# Editing a minibinder against a TIGR03067 domain-containing protein

The target is a TIGR03067 domain-containing protein from a Bacteroidota bacterium.

Target sequence: MKLDGSWNAVDAQLGGQHIDEQYISEITLVVQNDNYESIFGGKIDKGTVKYFPYSIPMAVDMAATEGPNSGKIIKAIYKSSGGYLFVCYNITEGDRPKTFVSTPENQFYLVRYKRAQK

Starting binder: MDEKELKKQEKFGKKALDYLLENLDKITESEVKSFEKFIKIFDKNLKEYKKEMKKKGKLNKKVKKQINKAHFQIIKDKFYLPTFKFQLKKLKKQ

The two are predicted to dock like this:
């Protein structure tokens, strides 16, 4: 399973803190071929994706090539459920997430996306 | 903490974030440590402000809007703190 598509956030947490719905529209992800563009708070991060589809959970690396994170590899896990894409990112240089849970202790960035209509 | 101090911290959080993003290539350890300490203080103060307003029965629509705006600034600051730590580490390797 690949992440290809345009995705709008419908819910997001950072370190267990929910982003209010009035700001959720500032969070998008576009993946096409092995390239991504991620928007958070009006800032753009671009790079490449590398899949580990036999990992449990399924895993992806997002290697930033443009934007504030240029040169950084962001380790994430992902799943598709109920018509939503869930991605749990570790936005530090720490270990890949093992669960889709964002807490104050782990500071994971957990997003539930829906596919953008048209 | 009162409304005036909340707005002051929110404005500082925005200015500091914008400054650090604009100066990534020369970010310093002192700046990253100061920004991290600020985020912890701002987050704690906002939680206390919300509790105080709720206790006083003053958690109206206007105050909730102010809290949500400040909260989102905290999340933005927290989102980029790891980016700044990464860039600091990268600069030290030069």
């Amino acid at each position: 399973m690949k992440l290809d598509g345009s995705w709008n956030a419908v819910d997001a947490q950072l370190g267990g803190q929910h982003i209010d719905e009035q700001y959720i529209s500032e969070i998008t992800l576009v993946v096409q071929n092995d390239n991504y563009e991620s928007i958070f708070g009006g800032k753009i991060d671009k790079g490449t994706v590398k899949y580990f589809p036999y990992s449990i959970p399924m895993a992806v690396d997002m290697a930033a090539t443009e934007g504030p994170n240029s040169g950084k590899i962001i380790k994430a896990i992902y799943k598709s459920s109920g018509g939503y894409l869930f991605v749990c990112y570790n936005i530090t240089e720490g270990d890949r997430p093992k669960t889709f849970v964002s807490t104050p202790e782990n500071q994971f960035y957990l997003v539930r996306y829906k596919r953008a209509q048209k | 903490m009162d409304e005036k101090e909340l707005k002051k911290q929110e404005k500082f959080g925005k200015k500091a974030l914008d400054y650090l993003l604009e100066n990534l290539d020369k970010i310093t350890e002192s700046e990253v440590k100061s920004f991290e300490k600020f985020i912890k203080i701002f987050d704690k103060n906002l939680k206390e402000y919300k509790k105080e307003m709720k206790k006083k029965g003053k958690l109206n629509k206007k105050v909730k809007k102010q809290i949500n705006k400040a909260h989102f600034q905290i999340i933005k600051d927290k989102f980029y703190l790891p980016t700044f730590k990464f860039q600091l580490k990268k600069l030290k390797k030069q």

All structures and binding effects described here are model predictions, and none is an experimental finding.

## The surface around the target's F40

Basically, D2->T + F72->W pushes predicted binding upward from the starting design. Binder position 2, in a loop, makes no steady contact as either residue. On helix 3, binder F72 rests against the target's I19, Y23 and E26, and the larger tryptophan keeps these while reaching F40 and G41. That added coverage probably explains the gain, although the edits are only tested together. Both carry forward into the template, the best design so far, on which each new mutant is built and against which it is judged.

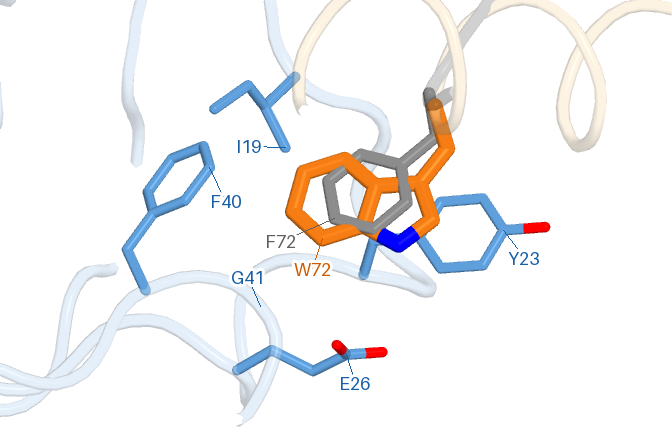
F72->W beside target I19, Y23, E26, F40 and G41, with the old side chain gray, the new one orange and target residues blue. Only one of the repeated predictions is pictured each time, with dashes for its possible hydrogen bonds; the text follows the consensus of the predictions, so the two can differ.

Here K47->E + F79->L is examined, and predicted binding is diminished. Binder K47, on helix 2, only grazes the target's Q17, and glutamate makes no lasting contact. Binder F79, on helix 3, lies against a hydrophobic patch formed by the target's L14, F40, I91 and Y109. Leucine no longer reaches I91, suggesting that it covers too little of the patch. Binder H71 and Q87 also lose hydrogen bonds to the target's backbone.

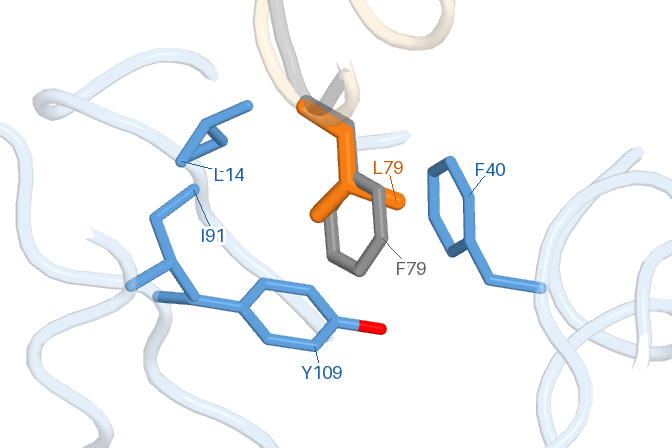
F79->L with target L14, F40, I91 and Y109.

The predicted binding outcome for N68->H + F79->I, compared with the template, is a loss. On helix 3, binder N68 barely meets the target, whereas histidine hydrogen-bonds to its D20. But isoleucine at binder position 79 misses the target's I91, as leucine did. The same backbone bonds disappear, and binder H71 leaves target Q17. A new polar contact apparently cannot make up for all this.

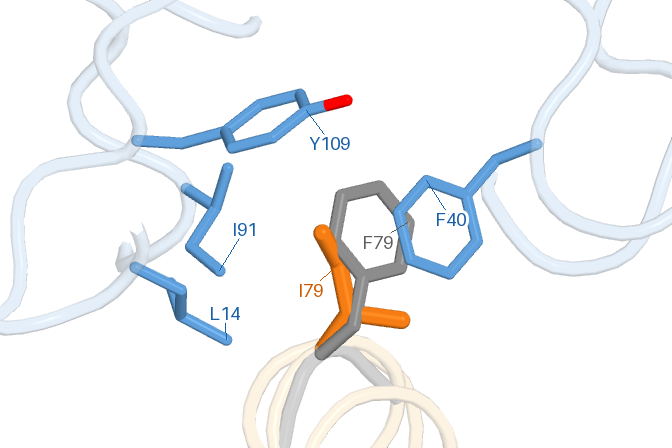
F79->I with target L14, F40, I91 and Y109.

According to the structural model, K78->R + F79->M leaves binding about the same. The arginine, on helix 3, preserves lysine's hydrogen bond to the target's Q17 and adds packing against its L14. Long, flexible methionine touches the whole patch that phenylalanine covered, so reach may matter more than aromaticity. The backbone bonds from binder H71 and Q87 are lost here too, with H71 switching to target Q17, so their loss need not be costly. The template stays.

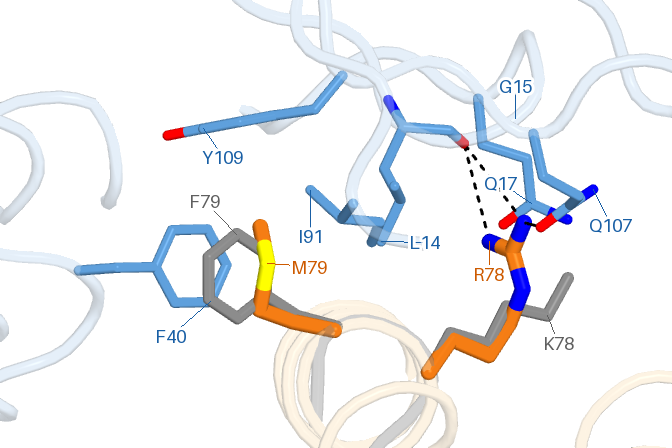
F79->M + K78->R among target L14, G15, Q17, F40, I91, Q107 and Y109.

## Along the binder's third helix

After W72->F + F86->M, the binder is predicted to bind more loosely. Phenylalanine at position 72 gives up the target's E26 and F40. Farther along the helix, binder F86 lies on the target's G71, K72 and E93, and methionine loses G71. Binder L21, L24 and T83 also come off target P68, though new polar contacts form with target K43 and K72. Either smaller side chain could be responsible.

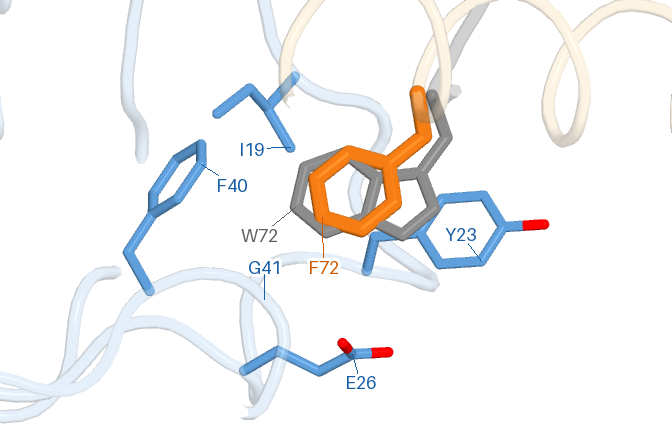
W72->F with target I19, Y23, E26, F40 and G41.

Computed against the template, K69->W + F86->M is negative for binding. Binder K69 only brushes the target's Y23, while tryptophan packs against it and forms a hydrogen bond. Yet M86 again misses target G71, and the same binder residues leave target P68. This recurrence, with binder W72 intact, points toward position 86. Glycine has no side chain, so its exposed backbone may suit a flat ring.

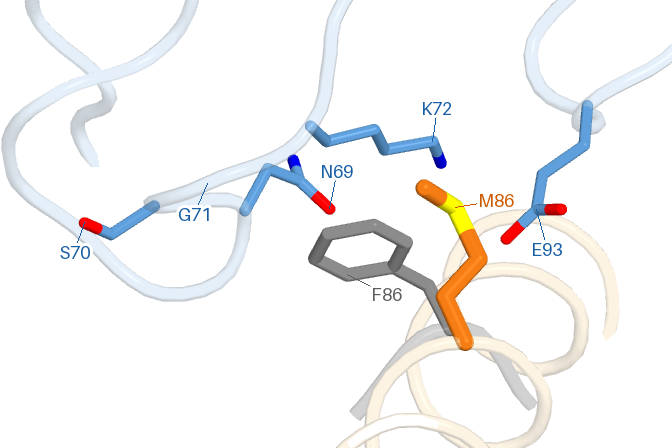
F86->M with target N69, S70, G71, K72 and E93.

Basically, F79->L + P82->I pushes modelled binding downward. Isoleucine at binder position 82 touches the target's I91 and T92, just as proline does. This time L79 keeps target I91 but loses Y109, as though leucine cannot span both at once. Replacing a proline within a helix could also change its shape, so the cause is uncertain.

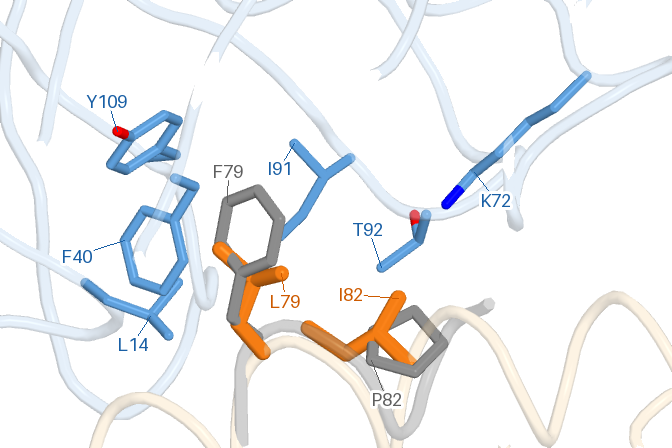
F79->L + P82->I among target L14, F40, K72, I91, T92 and Y109.

Here I75->R + F79->W is examined, and predicted binding is greatly diminished. Binder I75 packs against the target's L14, Q17 and I19. Arginine hydrogen-bonds to Q17 but abandons L14, and binder H71 loses its hold on target Q17 and H18. Tryptophan still touches the whole patch under position 79. A charge in a greasy site may be to blame, or an oversized ring, and this pair cannot separate the two.

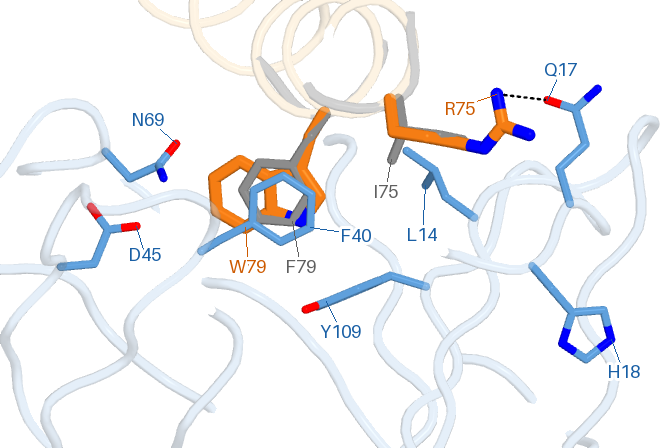
F79->W + I75->R among target L14, Q17, H18, F40, D45, N69 and Y109.

The predicted binding outcome for D43->N + T83->V is a wash, so the template stays. On binder helix 2, asparagine keeps aspartate's hydrogen bond to the target's Q17, which evidently needs no charge. Valine resembles threonine in shape and still packs on target P68 and N69, but has no hydroxyl to bond with N69. Fit may count for more than that bond.

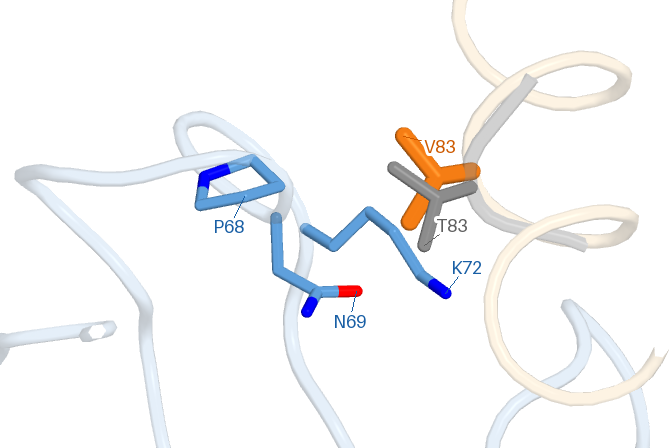
T83->V with target P68, N69 and K72.

According to the structural model, I75->V + F79->Y leaves binding essentially unaffected, and neither edit is kept. The shorter valine loses the target's Q17 but stays on L14 and I19. Tyrosine loses target L14 while holding F40, I91 and Y109. Like methionine, it reaches both I91 and Y109, which may be why it is tolerated.

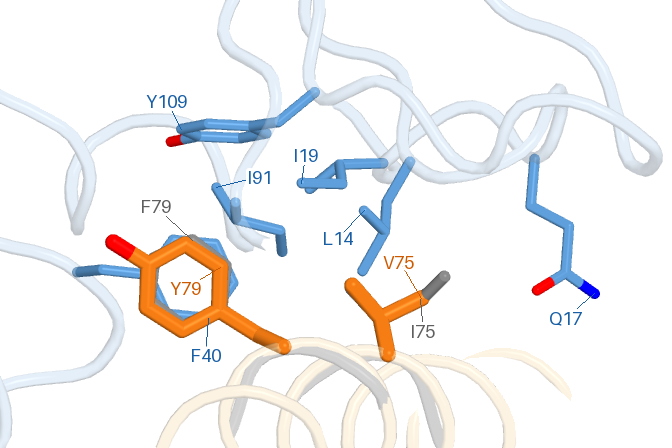
F79->Y + I75->V among target L14, Q17, I19, F40, I91 and Y109.

After L21->F + F79->V, the model expects looser binding. On binder helix 1, phenylalanine touches the target's K43 and P68, as leucine does. Valine at position 79 retains only target F40, and neighbouring binder Y80 shifts from target P68 toward F40. The small side chain leaves most of the patch uncovered, the likeliest source of the loss.

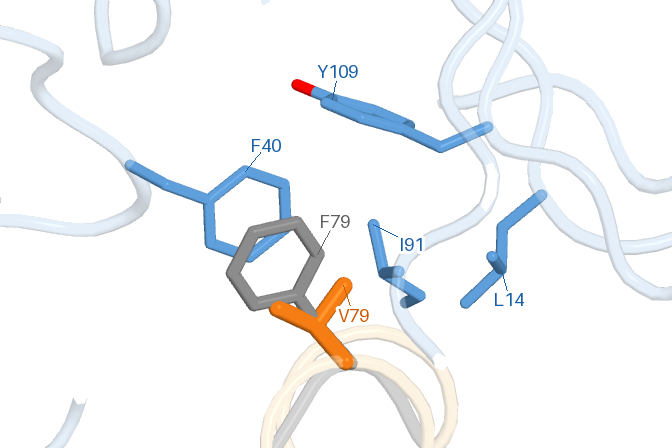
F79->V with target L14, F40, I91 and Y109.

## Near the target's D20, E93 and Q17

Computed against the template, N68->R + F86->K is strongly negative for binding. Binder R68 gains a salt bridge to the target's D20 and a hydrogen bond to Q22, and binder K86 pairs with target E93. However, lysine misses target G71, and binder L21 and L24 leave target P68, echoing the methionine mutants. Exposed salt bridges compete with water and often yield little, so they may be a poor trade for the ring's packing.

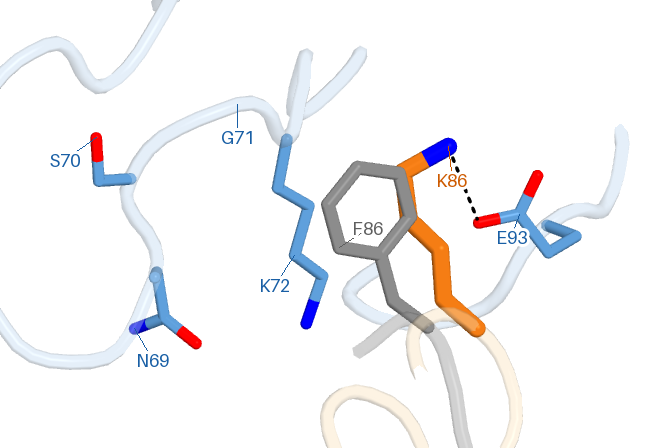
F86->K with target N69, S70, G71, K72 and E93.

Basically, W72->M + K78->Y pushes predicted binding downward. Methionine keeps the target's I19 and Y23 but surrenders E26, F40 and G41. Tyrosine at binder position 78 only skims target L14 and Q17, losing lysine's hydrogen bond. Both edits remove contacts, so either may contribute, though the result fits a preference for a broad ring at position 72.

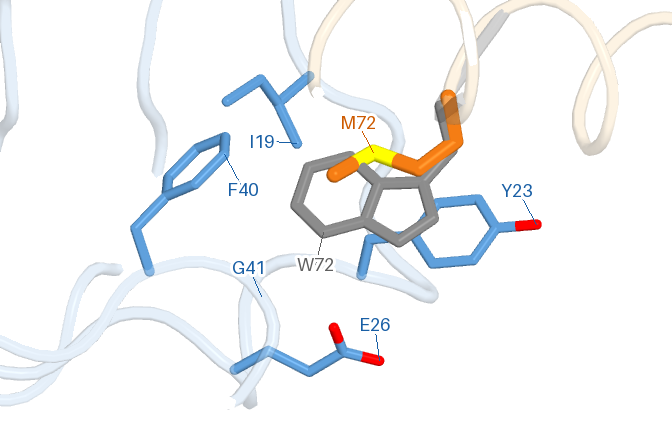
W72->M with target I19, Y23, E26, F40 and G41.

Here N68->P + K78->Q is examined, and predicted binding is enhanced. Proline packs against the target's D20, which asparagine hardly touched, and glutamine keeps the hydrogen bond to target Q17 without a charge. Binder D18 gains a salt bridge to target K43, while binder H71 swaps its bond from target H18 to Q17. Those shifts also occur in unimproved mutants, so they are doubtful explanations. Proline's snug, rigid ring may help, but neither edit can take sole credit. This mutant becomes the template.

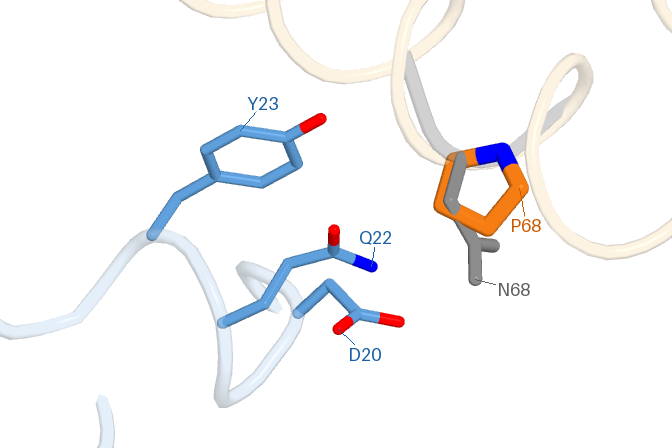
N68->P with target D20, Q22 and Y23.

## Binder positions outside the contact surface

The predicted binding outcome for Q66->D + K92->E is a large loss. Neither of these helix 3 residues steadily touches the target in the template, yet the model cannot place the mutant with confidence. Both edits make the binder more negative and might disturb its helix, but the contacts offer no explanation.

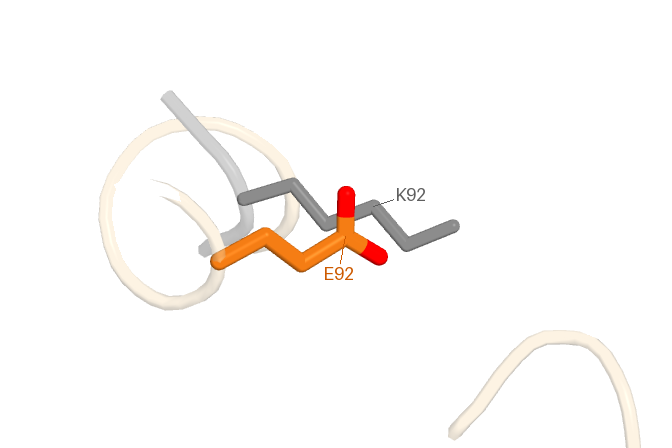
K92->E, with the mutant laid onto the template's pose and no target residue near enough to draw.

According to the structural model, K15->E + K93->A leaves binding much as it was. These binder positions, on helices 1 and 3, have no steady target contact before or after. This pair also makes the binder more negative, so net charge alone is unlikely to explain the previous result. The template is unchanged.

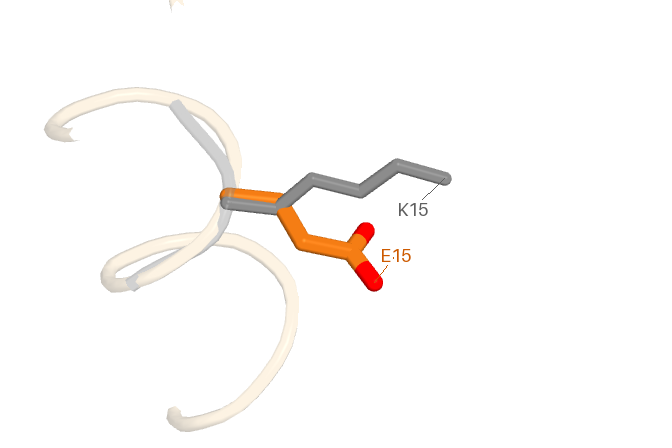
K15->E, with no target residue near enough to draw.

After I27->L + K92->E, the binder is expected to bind far more loosely. Binder I27, in a loop, has no steady target contact, and again no reliable bound arrangement emerges. K92->E is common to both such mutants, which makes it the suspect, although it is never tested alone and the contacts do not reveal why it would matter.

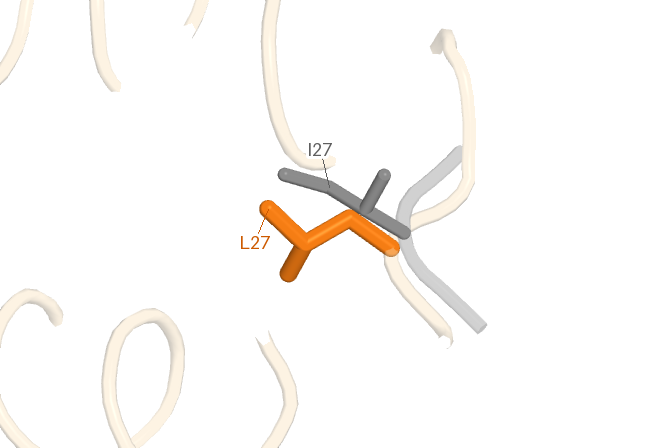
I27->L, with the mutant laid onto the template's pose and no target residue near enough to draw.

## The surface between the target's F40 and P68

Computed against the template, F79->Y + Y80->E is strongly negative for binding. Binder Y80 packs on the target's K43 and P68 and hydrogen-bonds to the backbone of F40. The mutant has no trustworthy pose, so its contacts are unknown. Since tyrosine at position 79 was tolerated in an earlier pairing, suspicion falls on E80, which replaces a broad ring with a shorter, charged side chain.

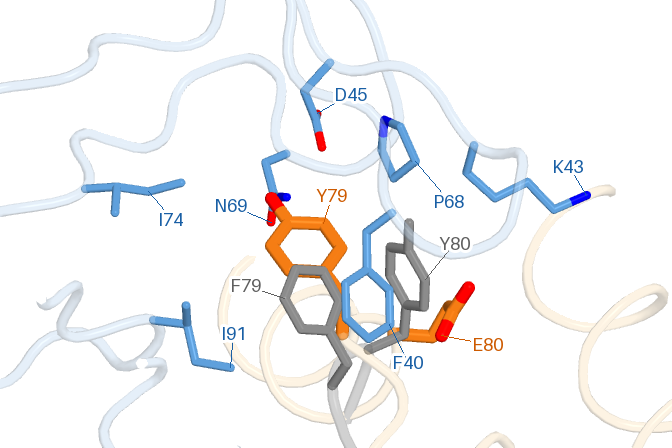
F79->Y + Y80->E laid onto the template's pose, among target F40, K43, D45, P68, N69, I74 and I91.

## What this target wants from a binder

The best design carries D2->T + N68->P + F72->W + K78->Q. It is predicted to bind far better than the starting design, with a confidently modelled interface.

Final binder: MTEKELKKQEKFGKKALDYLLENLDKITESEVKSFEKFIKIFDKNLKEYKKEMKKKGKLNKKVKKQIPKAHWQIIKDQFYLPTFKFQLKKLKKQ

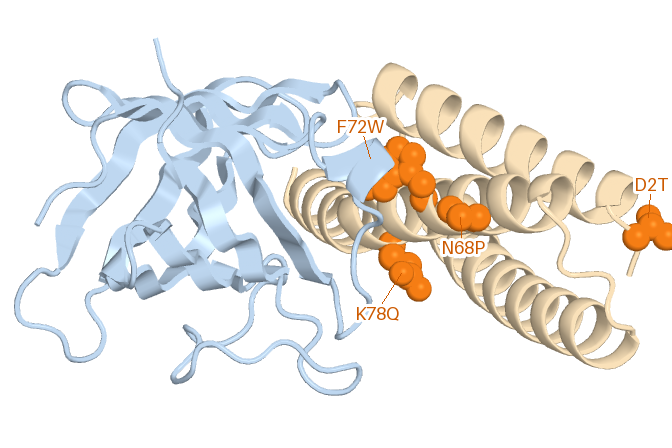
The final complex, with the target pale blue, the binder pale orange and side chains that differ from the start as orange spheres.

The predictions favor an interface carried by broad side chains on binder helix 3, though paired edits make each preference an inference. Position 72 does best with tryptophan, spanning the target's I19, Y23, E26, F40 and G41. Position 79 suits phenylalanine on the target's L14, F40, I91 and Y109, with methionine or tyrosine apparently tolerated. Binder Y80 and F86 seem to need their rings, over target K43 and P68 and over target G71 and K72, respectively.

Around these, the models favor isoleucine or valine at binder position 75, threonine or valine at 83, and proline at 68 together with a glutamine at 78 that hydrogen-bonds to target Q17.

They disfavor leucine, isoleucine or valine at binder position 79, smaller side chains at 72 or 86, and charges at 75, 80 or 86. The pairing of W79 with R75 also fares badly, as do both mutants carrying binder E92, away from the contact surface. Throughout these predictions, extra hydrogen bonds and salt bridges do not rescue a design that gives up its aromatic packing.